# A nanobody against a bacterial toxin-antitoxin repressor

The binder covers a surface made of a helical stretch, several strands, a neighbouring loop and the C-terminal tail. It belongs to the target, the cytotoxic translational repressor of a bacterial toxin-antitoxin stability system. All structures and binding outcomes here are computed predictions, and none comes from an assay.

Target sequence: MADNTLRLDLNSPVFQRDLFVLEKAEQTALLSTLKRLSTMSWPQVYADRGLKWEAIHSRQGPNGQRLYSFRASKVFRVLGYRDGPWLRILSLHADHDSAYH

Starting nanobody (VHH): QVQLVESGGGLVQPGGSLRLSCAASGFTDSFFTWGWFRQDPGKEREFVAALDDFFGNTAYADSVKGRFTISRDNAKNTLYLQMNNPKPEDTAVYYCARGSGLNYKSLRKGADYWGQGTQVTVSS

Co-folded model of the target and the binder:
Amino acid sequence: MADNTLRLDLNSPVFQRDLFVLEKAEQTALLSTLKRLSTMSWPQVYADRGLKWEAIHSRQGPNGQRLYSFRASKVFRVLGYRDGPWLRILSLHADHDSAYH
Amino acid sequence: QVQLVESGGGLVQPGGSLRLSCAASGFTDSFFTWGWFRQDPGKEREFVAALDDFFGNTAYADSVKGRFTISRDNAKNTLYLQMNNPKPEDTAVYYCARGSGLNYKSLRKGADYWGQGTQVTVSS
């Protein structure tokens, strides 16, 4: 049977630097989300309430791509785009700065 | 060649104001955070403020919240720190920093680029 799971592209140098500077608990949350994604189809990604897959209309990617974000935890989200079967991860972005309260 | 150049430092009286600038050149990335740190002699570099350039979110150290404002001018590729109501304890060398994609935690640990710094002295 054909494999209908999405494929992850984790090659972005920006994503890799973002990943490597995270605290251990944050890295674990991100990897758990990526692991779950690696077993999903695209229809499952769009329907998953926890991921909150969301189009970013205000800006385009470097090559004019439509960008999307999804939650990796309650405190940060992942920026990327779909390229055929591939989910190409670009960068991580914090939702809140709670370290100062 | 990439470069961050701070300007606008100097002597300021308490209660006055000063604006620092950080001009960026040669950068081609689109997913970065940049911000300001400061350092007294003999102390560790302290976070001041940061801006996620893609989403526009900002963060401030508690010691400057409500007094300092970070902003940017994308046409000039320049980051600003508006310092209102400065206090003697704000005296420091201020550094512009730029890194990948995340809030101040990533910027502190993973800053790829630092400026040379600009001195701010708040008279007592």

Numbering runs sequentially along each chain and follows no antibody scheme. Residues belong to the binder unless assigned to the target. Each trial makes one or two swaps in the baseline, the best design so far, and swaps carry forward only when the variant becomes the new baseline.

## CDR2 and CDR3 around the target's strands

Trial 1 makes F54I/F55L in CDR2. F54 lies against target I56, R59, L67 and L79, and F55 against target I56, R77 and H93. The variant scores level with the baseline. In a shifted pose, I54 meets target R59, L79 and H93, while L55 keeps target I56 and H93. Aliphatic side chains can apparently stand in for both rings.

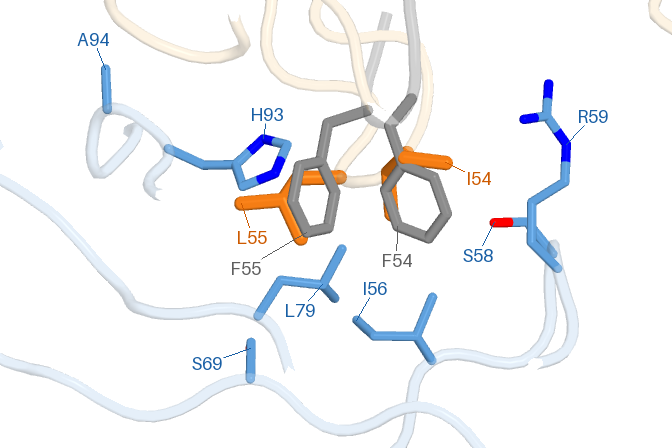
F54I/F55L near target I56, R59, L79 and H93, with old side chains gray, new ones orange and target residues blue. In every panel, a dashed line is a polar contact in that particular model; the description keeps to bonds found in a majority of the models.

Trial 2 makes Y104L/K109G in CDR3, where Y104 rests on target Y100 and K109 grazes target V21 and E23. The pair is predicted to be severely damaging. The variant cannot be placed reliably on the target, so there are no new contacts to show which swap is responsible.

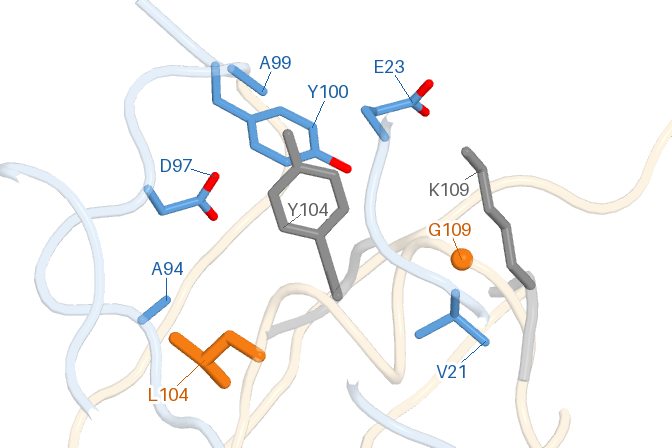
Y104L/K109G, overlaid on the baseline pose, with target V21, E23 and Y100.

Trial 3 combines N57T/L102G. N57 only brushes target A94, whereas L102 presses against target D18, L22, L92 and H93. The variant scores above the baseline and replaces it. The pose shifts: T57 meets target H96, N103 and S106 reach the target helix, and S30 gains a backbone hydrogen bond with target R59. G102 itself makes only light contact. Removing its bulk may let CDR3 settle differently, though this trial cannot divide the credit.

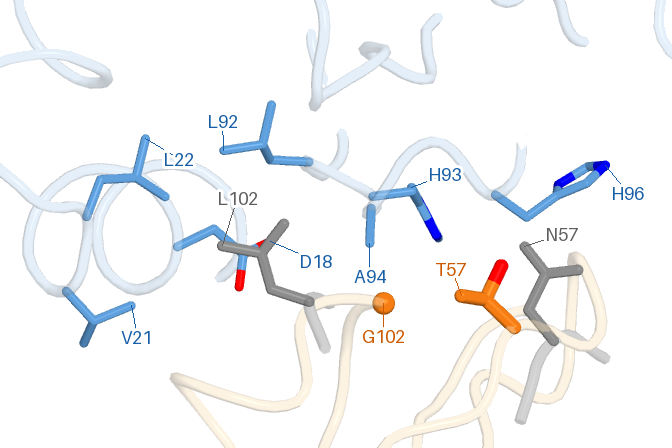
N57T/L102G with target D18, L22, L92, H93 and H96.

Trial 4 tests F54L, replacing the ring that sits among target I56, R59, L67 and L79. This design is predicted to bind better and becomes the baseline. L54 keeps all those partners except target L67, and S30 gains a hydrogen bond to the backbone of target Q60. The smaller leucine probably fits this hydrophobic patch more comfortably while still covering it.

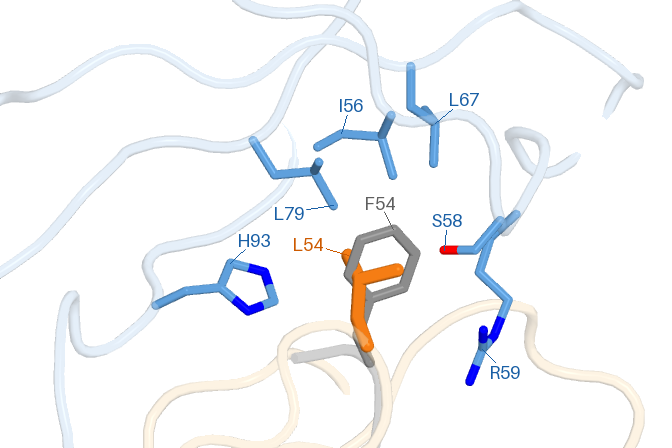
F54L among target I56, R59, L67 and L79.

Trial 5, G102L, restores leucine where glycine lightly touches target S91, L92 and H93. The calculation strongly disfavors it. L102 merely grazes target D18, and N103 loses its backbone pairing with target L92. A bulky side chain here seems to hold the loop away from the strand, which suggests that glycine contributes to the gain in trial 3.

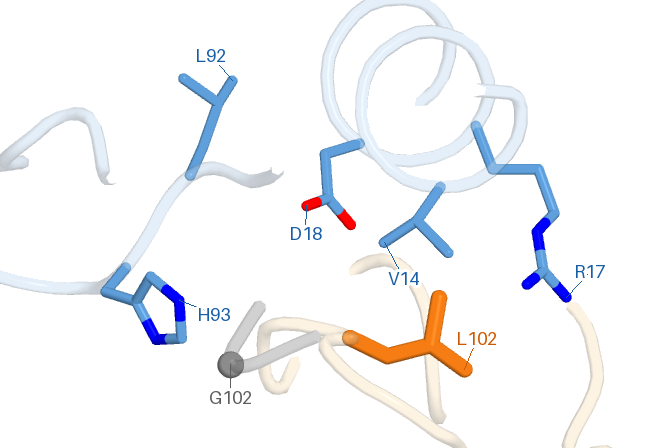
G102L with target V14, D18, L92 and H93.

Trial 6 makes D52T/L54N. D52 hydrogen-bonds to target H93, and L54 nestles against target I56, R59 and L79. The result scores far below the baseline, and no dependable pose emerges. Removing the carboxylate beside the histidine and putting a polar amide on a hydrophobic patch are both plausible causes.

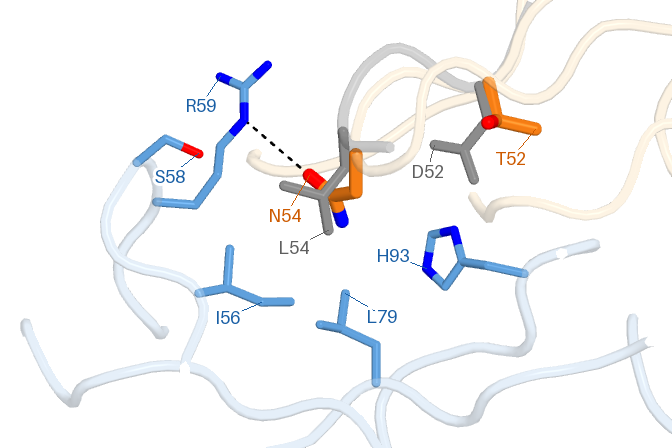
D52T/L54N with target I56, R59, L79 and H93.

## The target's helix and C-terminal tail

Trial 7 introduces G101H/R108M. G101 skims target V14, S91 and H93, and R108 has no consistent partner. The variant is predicted to bind worse. The new histidine lies on target R17 and M108 on target Y100, and further hydrogen bonds appear elsewhere. These added contacts do not explain the loss.

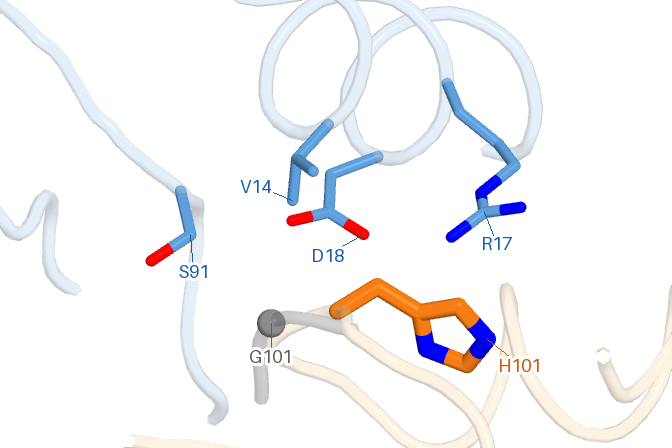
G101H beside target V14, R17, D18 and S91.

Trial 8 is N103S. N103 leans on target D18, hydrogen-bonds to its backbone and pairs main chain to main chain with target L92. The swap is predicted to be tolerated, with no real change. S103 has only glancing contact with target D18, V21 and L92, so the asparagine's interactions appear to bring little net benefit.

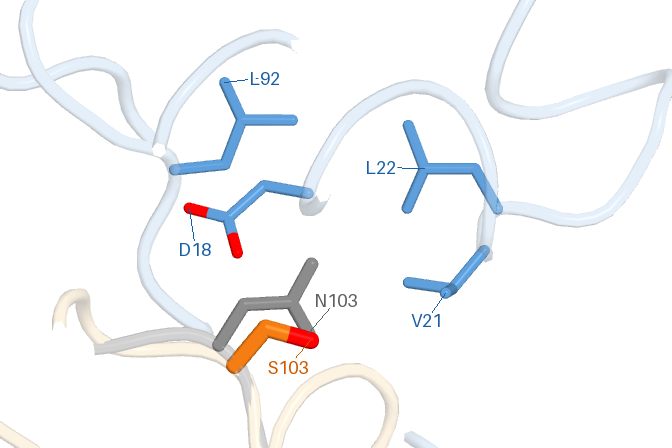
N103S with target D18, V21, L22 and L92.

Trial 9, T58G, removes the side chain of a CDR2 residue that makes backbone hydrogen bonds with target D97 and S98. It scores below the baseline. Both bonds disappear, leaving G58 in faint contact with target A99 and Y100. Glycine's flexibility may loosen a backbone that threonine holds in line with the tail.

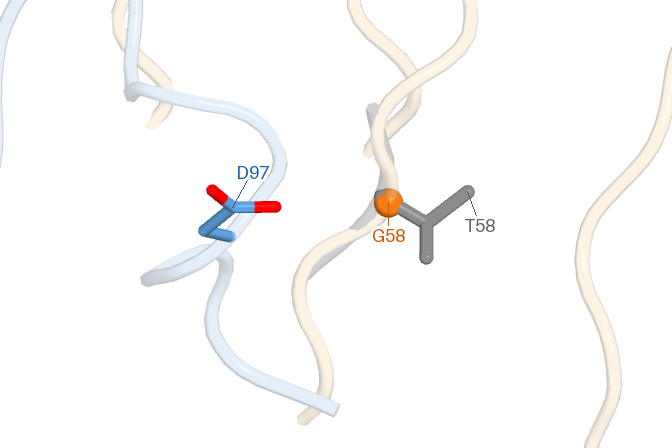
T58G beside target D97.

Trial 10 pairs T58D/S100I. T58 makes those same bonds to the tail, and S100 sits on target V14. The calculation disfavors the pair. D58 has no lasting contact, while I100 forms a backbone hydrogen bond with target R17. Aspartate may be repelled by target D97 or may support an extended backbone poorly, but its effect is not separated from that of S100I.

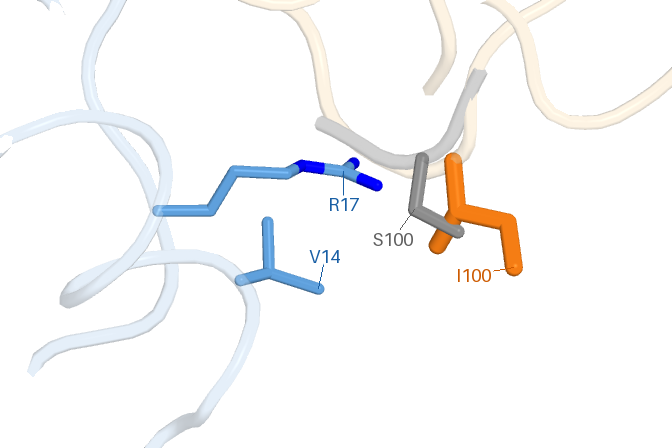
S100I with target V14 and R17.

## The strands and the tail beside them

Trial 11 makes F55M/G102L. F55 contacts target I56 and H93, and G102 lies lightly along target S91, L92 and H93. The combination is predicted to be damaging. M55 retains only target H93. L102 now meets target V14, S91 and H93, yet N103 again loses its pairing with target L92. This fits the idea that leucine displaces the loop, and leaves the effect of methionine uncertain.

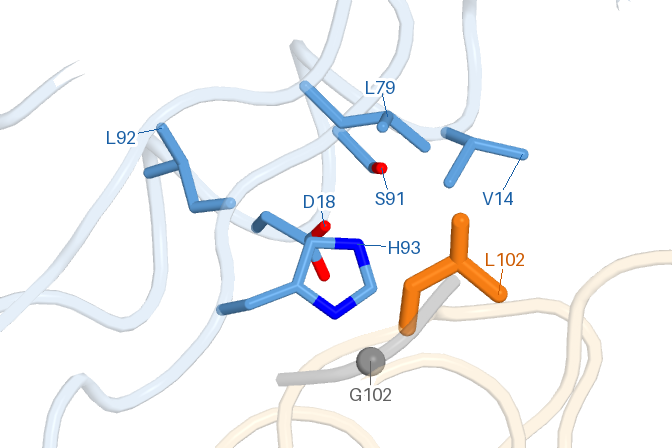
G102L among target V14, S91, L92 and H93.

Trial 12 tries T58V at the position whose backbone bonds to target D97 and S98. It scores about the same as the baseline. V58 keeps both bonds and also rests against target D97. Valine and threonine are both beta-branched and favor extended backbones, so shape probably matters more here than the hydroxyl. The pairing of N103 with target L92 is lost here too, so that bond alone is unlikely to explain the G102L results.

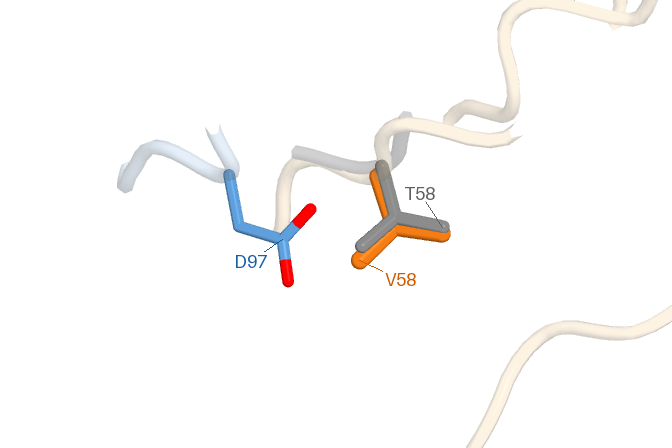
T58V beside target D97.

## Charged residues around the target's helix and loop

Trial 13 applies T57S/S106R. T57 touches target H96, and S106 hydrogen-bonds to target D18. This variant is predicted to bind far worse. S57 still reaches target H96. R106 forms a salt bridge with target D18 and lies on target R17 and V21, bringing two arginines close together. Their repulsion may outweigh the salt bridge, although losing the methyl group at binder position 57 could also matter.

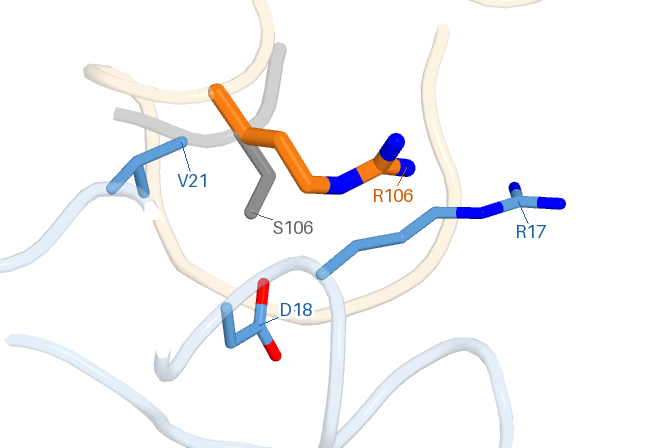
S106R with target R17, D18 and V21.

Trial 14 makes D53S/G56A. D53 holds target R59 through a salt bridge and a backbone hydrogen bond, and G56 just reaches target D97. The pair scores below the baseline. S53 keeps only the backbone bond, and A56 has no stable partner. The lost charge pair is a likely cause, but alanine could also strain the CDR2 turn.

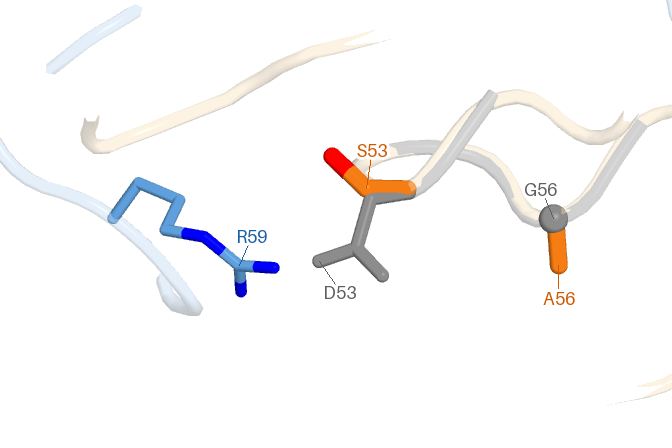
D53S/G56A near target R59.

Trial 15, K105E, reverses the charge of a lysine that lies across target V21 and forms a salt bridge with target E26. The swap is disfavored by the calculation. E105 loses the bridge and scarcely reaches target V21. With target E23 also nearby, this acidic edge probably suits a positive side chain.

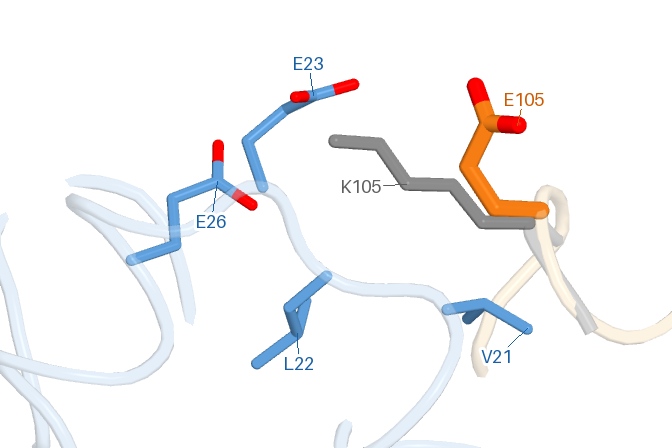
K105E with target V21, L22, E23 and E26.

## The hydrophobic patch and the CDR3 face

Trial 16 tests L54S, at the leucine covering target I56, R59 and L79. It scores far below the baseline. S54 makes only slight contact with target R59 and H93, and N103 loses its backbone bond with target L92. Serine is probably too small and polar to cover the patch, a reading that also fits the asparagine variant in trial 6.

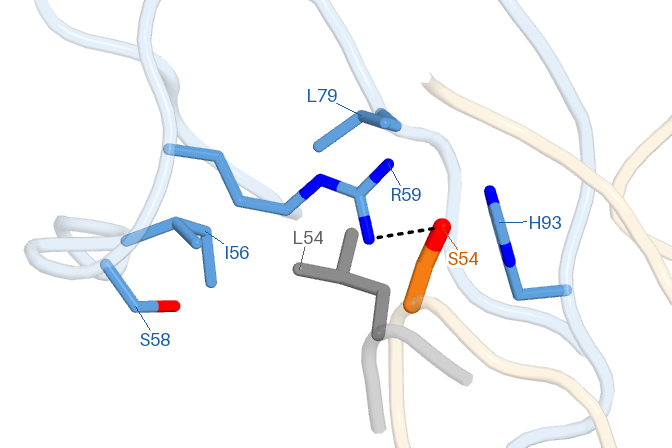
L54S among target I56, R59, L79 and H93.

Trial 17 combines F55I/G101N. F55 rests on target I56 and H93, while G101 brushes target V14, S91 and H93. The pair is predicted to be highly damaging. I55 loses target I56, N101 presses on target V14 and D18, and S30 loses its bond to target Q60. Either swap could be responsible, although this second loss involving G101 hints that the loop prefers glycine there.

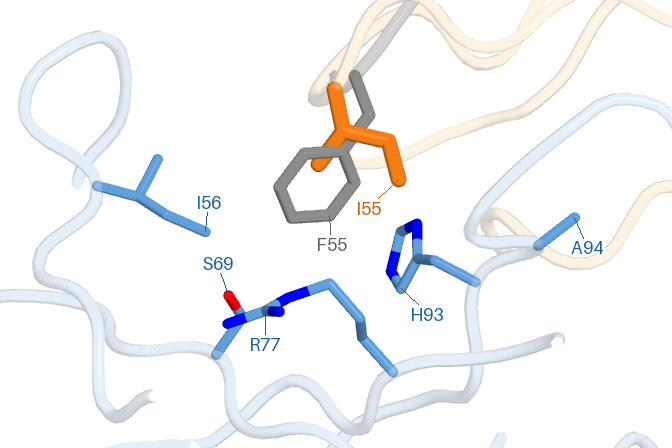
F55I with target I56, S69, R77 and H93.

Trial 18 makes F31I/N103M. F31, in CDR1, contacts target L79 and L90, and N103 hydrogen-bonds to the backbones of target D18 and L92. The pair is predicted to be advantageous and becomes the baseline. I31 lies against target R59, L67 and L79, and M103 spans target D18, L92 and H93. G102 now pairs with the backbone of target L92, while K105 loses its bridge to target E26. Better hydrophobic fit at either site could explain the gain, as neither swap is tested alone.

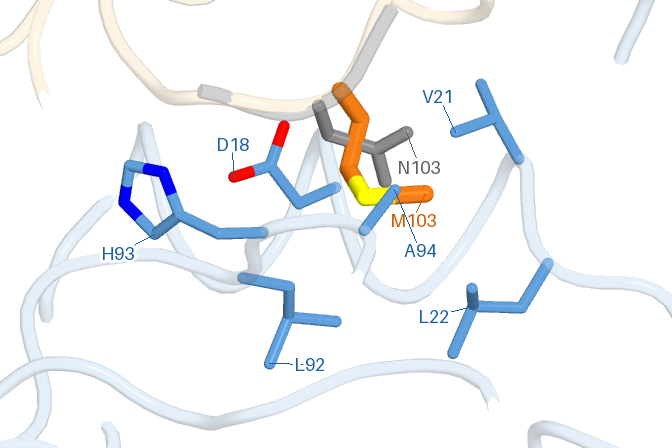
N103M among target D18, L22, L92 and H93.

Trial 19 tests Y104L alone. Y104 sits against target Y100 and hydrogen-bonds to the backbone of target H101. The calculation neither favors nor disfavors the swap, and tyrosine stays. L104 makes no persistent contact, so the tyrosine's interactions look dispensable. This points to K109G, or the combination, as the problem in trial 2, though the baseline differs between the two trials.

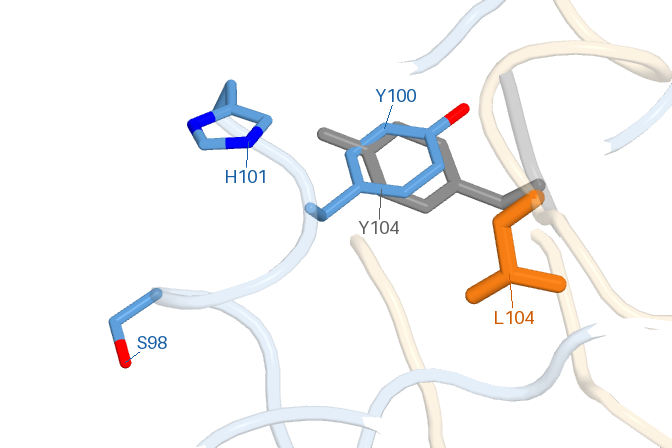
Y104L near target S98, Y100 and H101.

## The whole interface

The best design comes from trial 18 and carries F31I/F54L/N57T/L102G/N103M. It scores far above the starting nanobody, and its interface is predicted with confidence.

Final sequence: QVQLVESGGGLVQPGGSLRLSCAASGFTDSIFTWGWFRQDPGKEREFVAALDDLFGTTAYADSVKGRFTISRDNAKNTLYLQMNNPKPEDTAVYYCARGSGGMYKSLRKGADYWGQGTQVTVSS

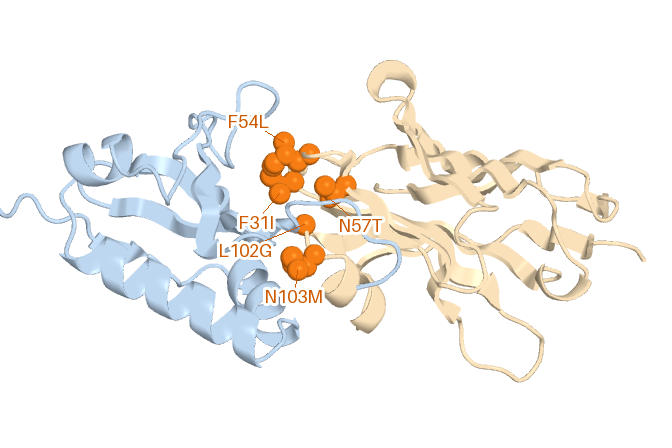
The final complex, with the target pale blue, the binder pale orange and side chains that differ from the start as orange spheres.

The predictions favor hydrophobic cover for the patch around target I56, L67, L79 and the stalk of target R59. Leucine at binder position 54 has the clearest support, flanked by I31 and a hydrophobic residue at 55, such as phenylalanine, that reaches target I56 and H93. Beside target L92, they favor glycine at binder position 102, with methionine at 103 supported as part of a pair. Along the target's tail, they favor threonine or valine at binder position 58, which keeps the backbone bonds, next to T57 on target H96.

Around the edges, the predictions favor complementary polar groups: K105 near target E23 and E26 and, on evidence from paired swaps only, D53 at target R59, D52 at target H93 and S106 at target D18.

The clearest things to avoid in the binder are a small polar residue at 54, leucine at 102, glycine at 58 and a negative charge at 105. Paired swaps also cast doubt on larger residues at 101, arginine at 106 and glycine at 109. Several disfavored variants add contacts, so a new contact alone is a poor guide to predicted binding.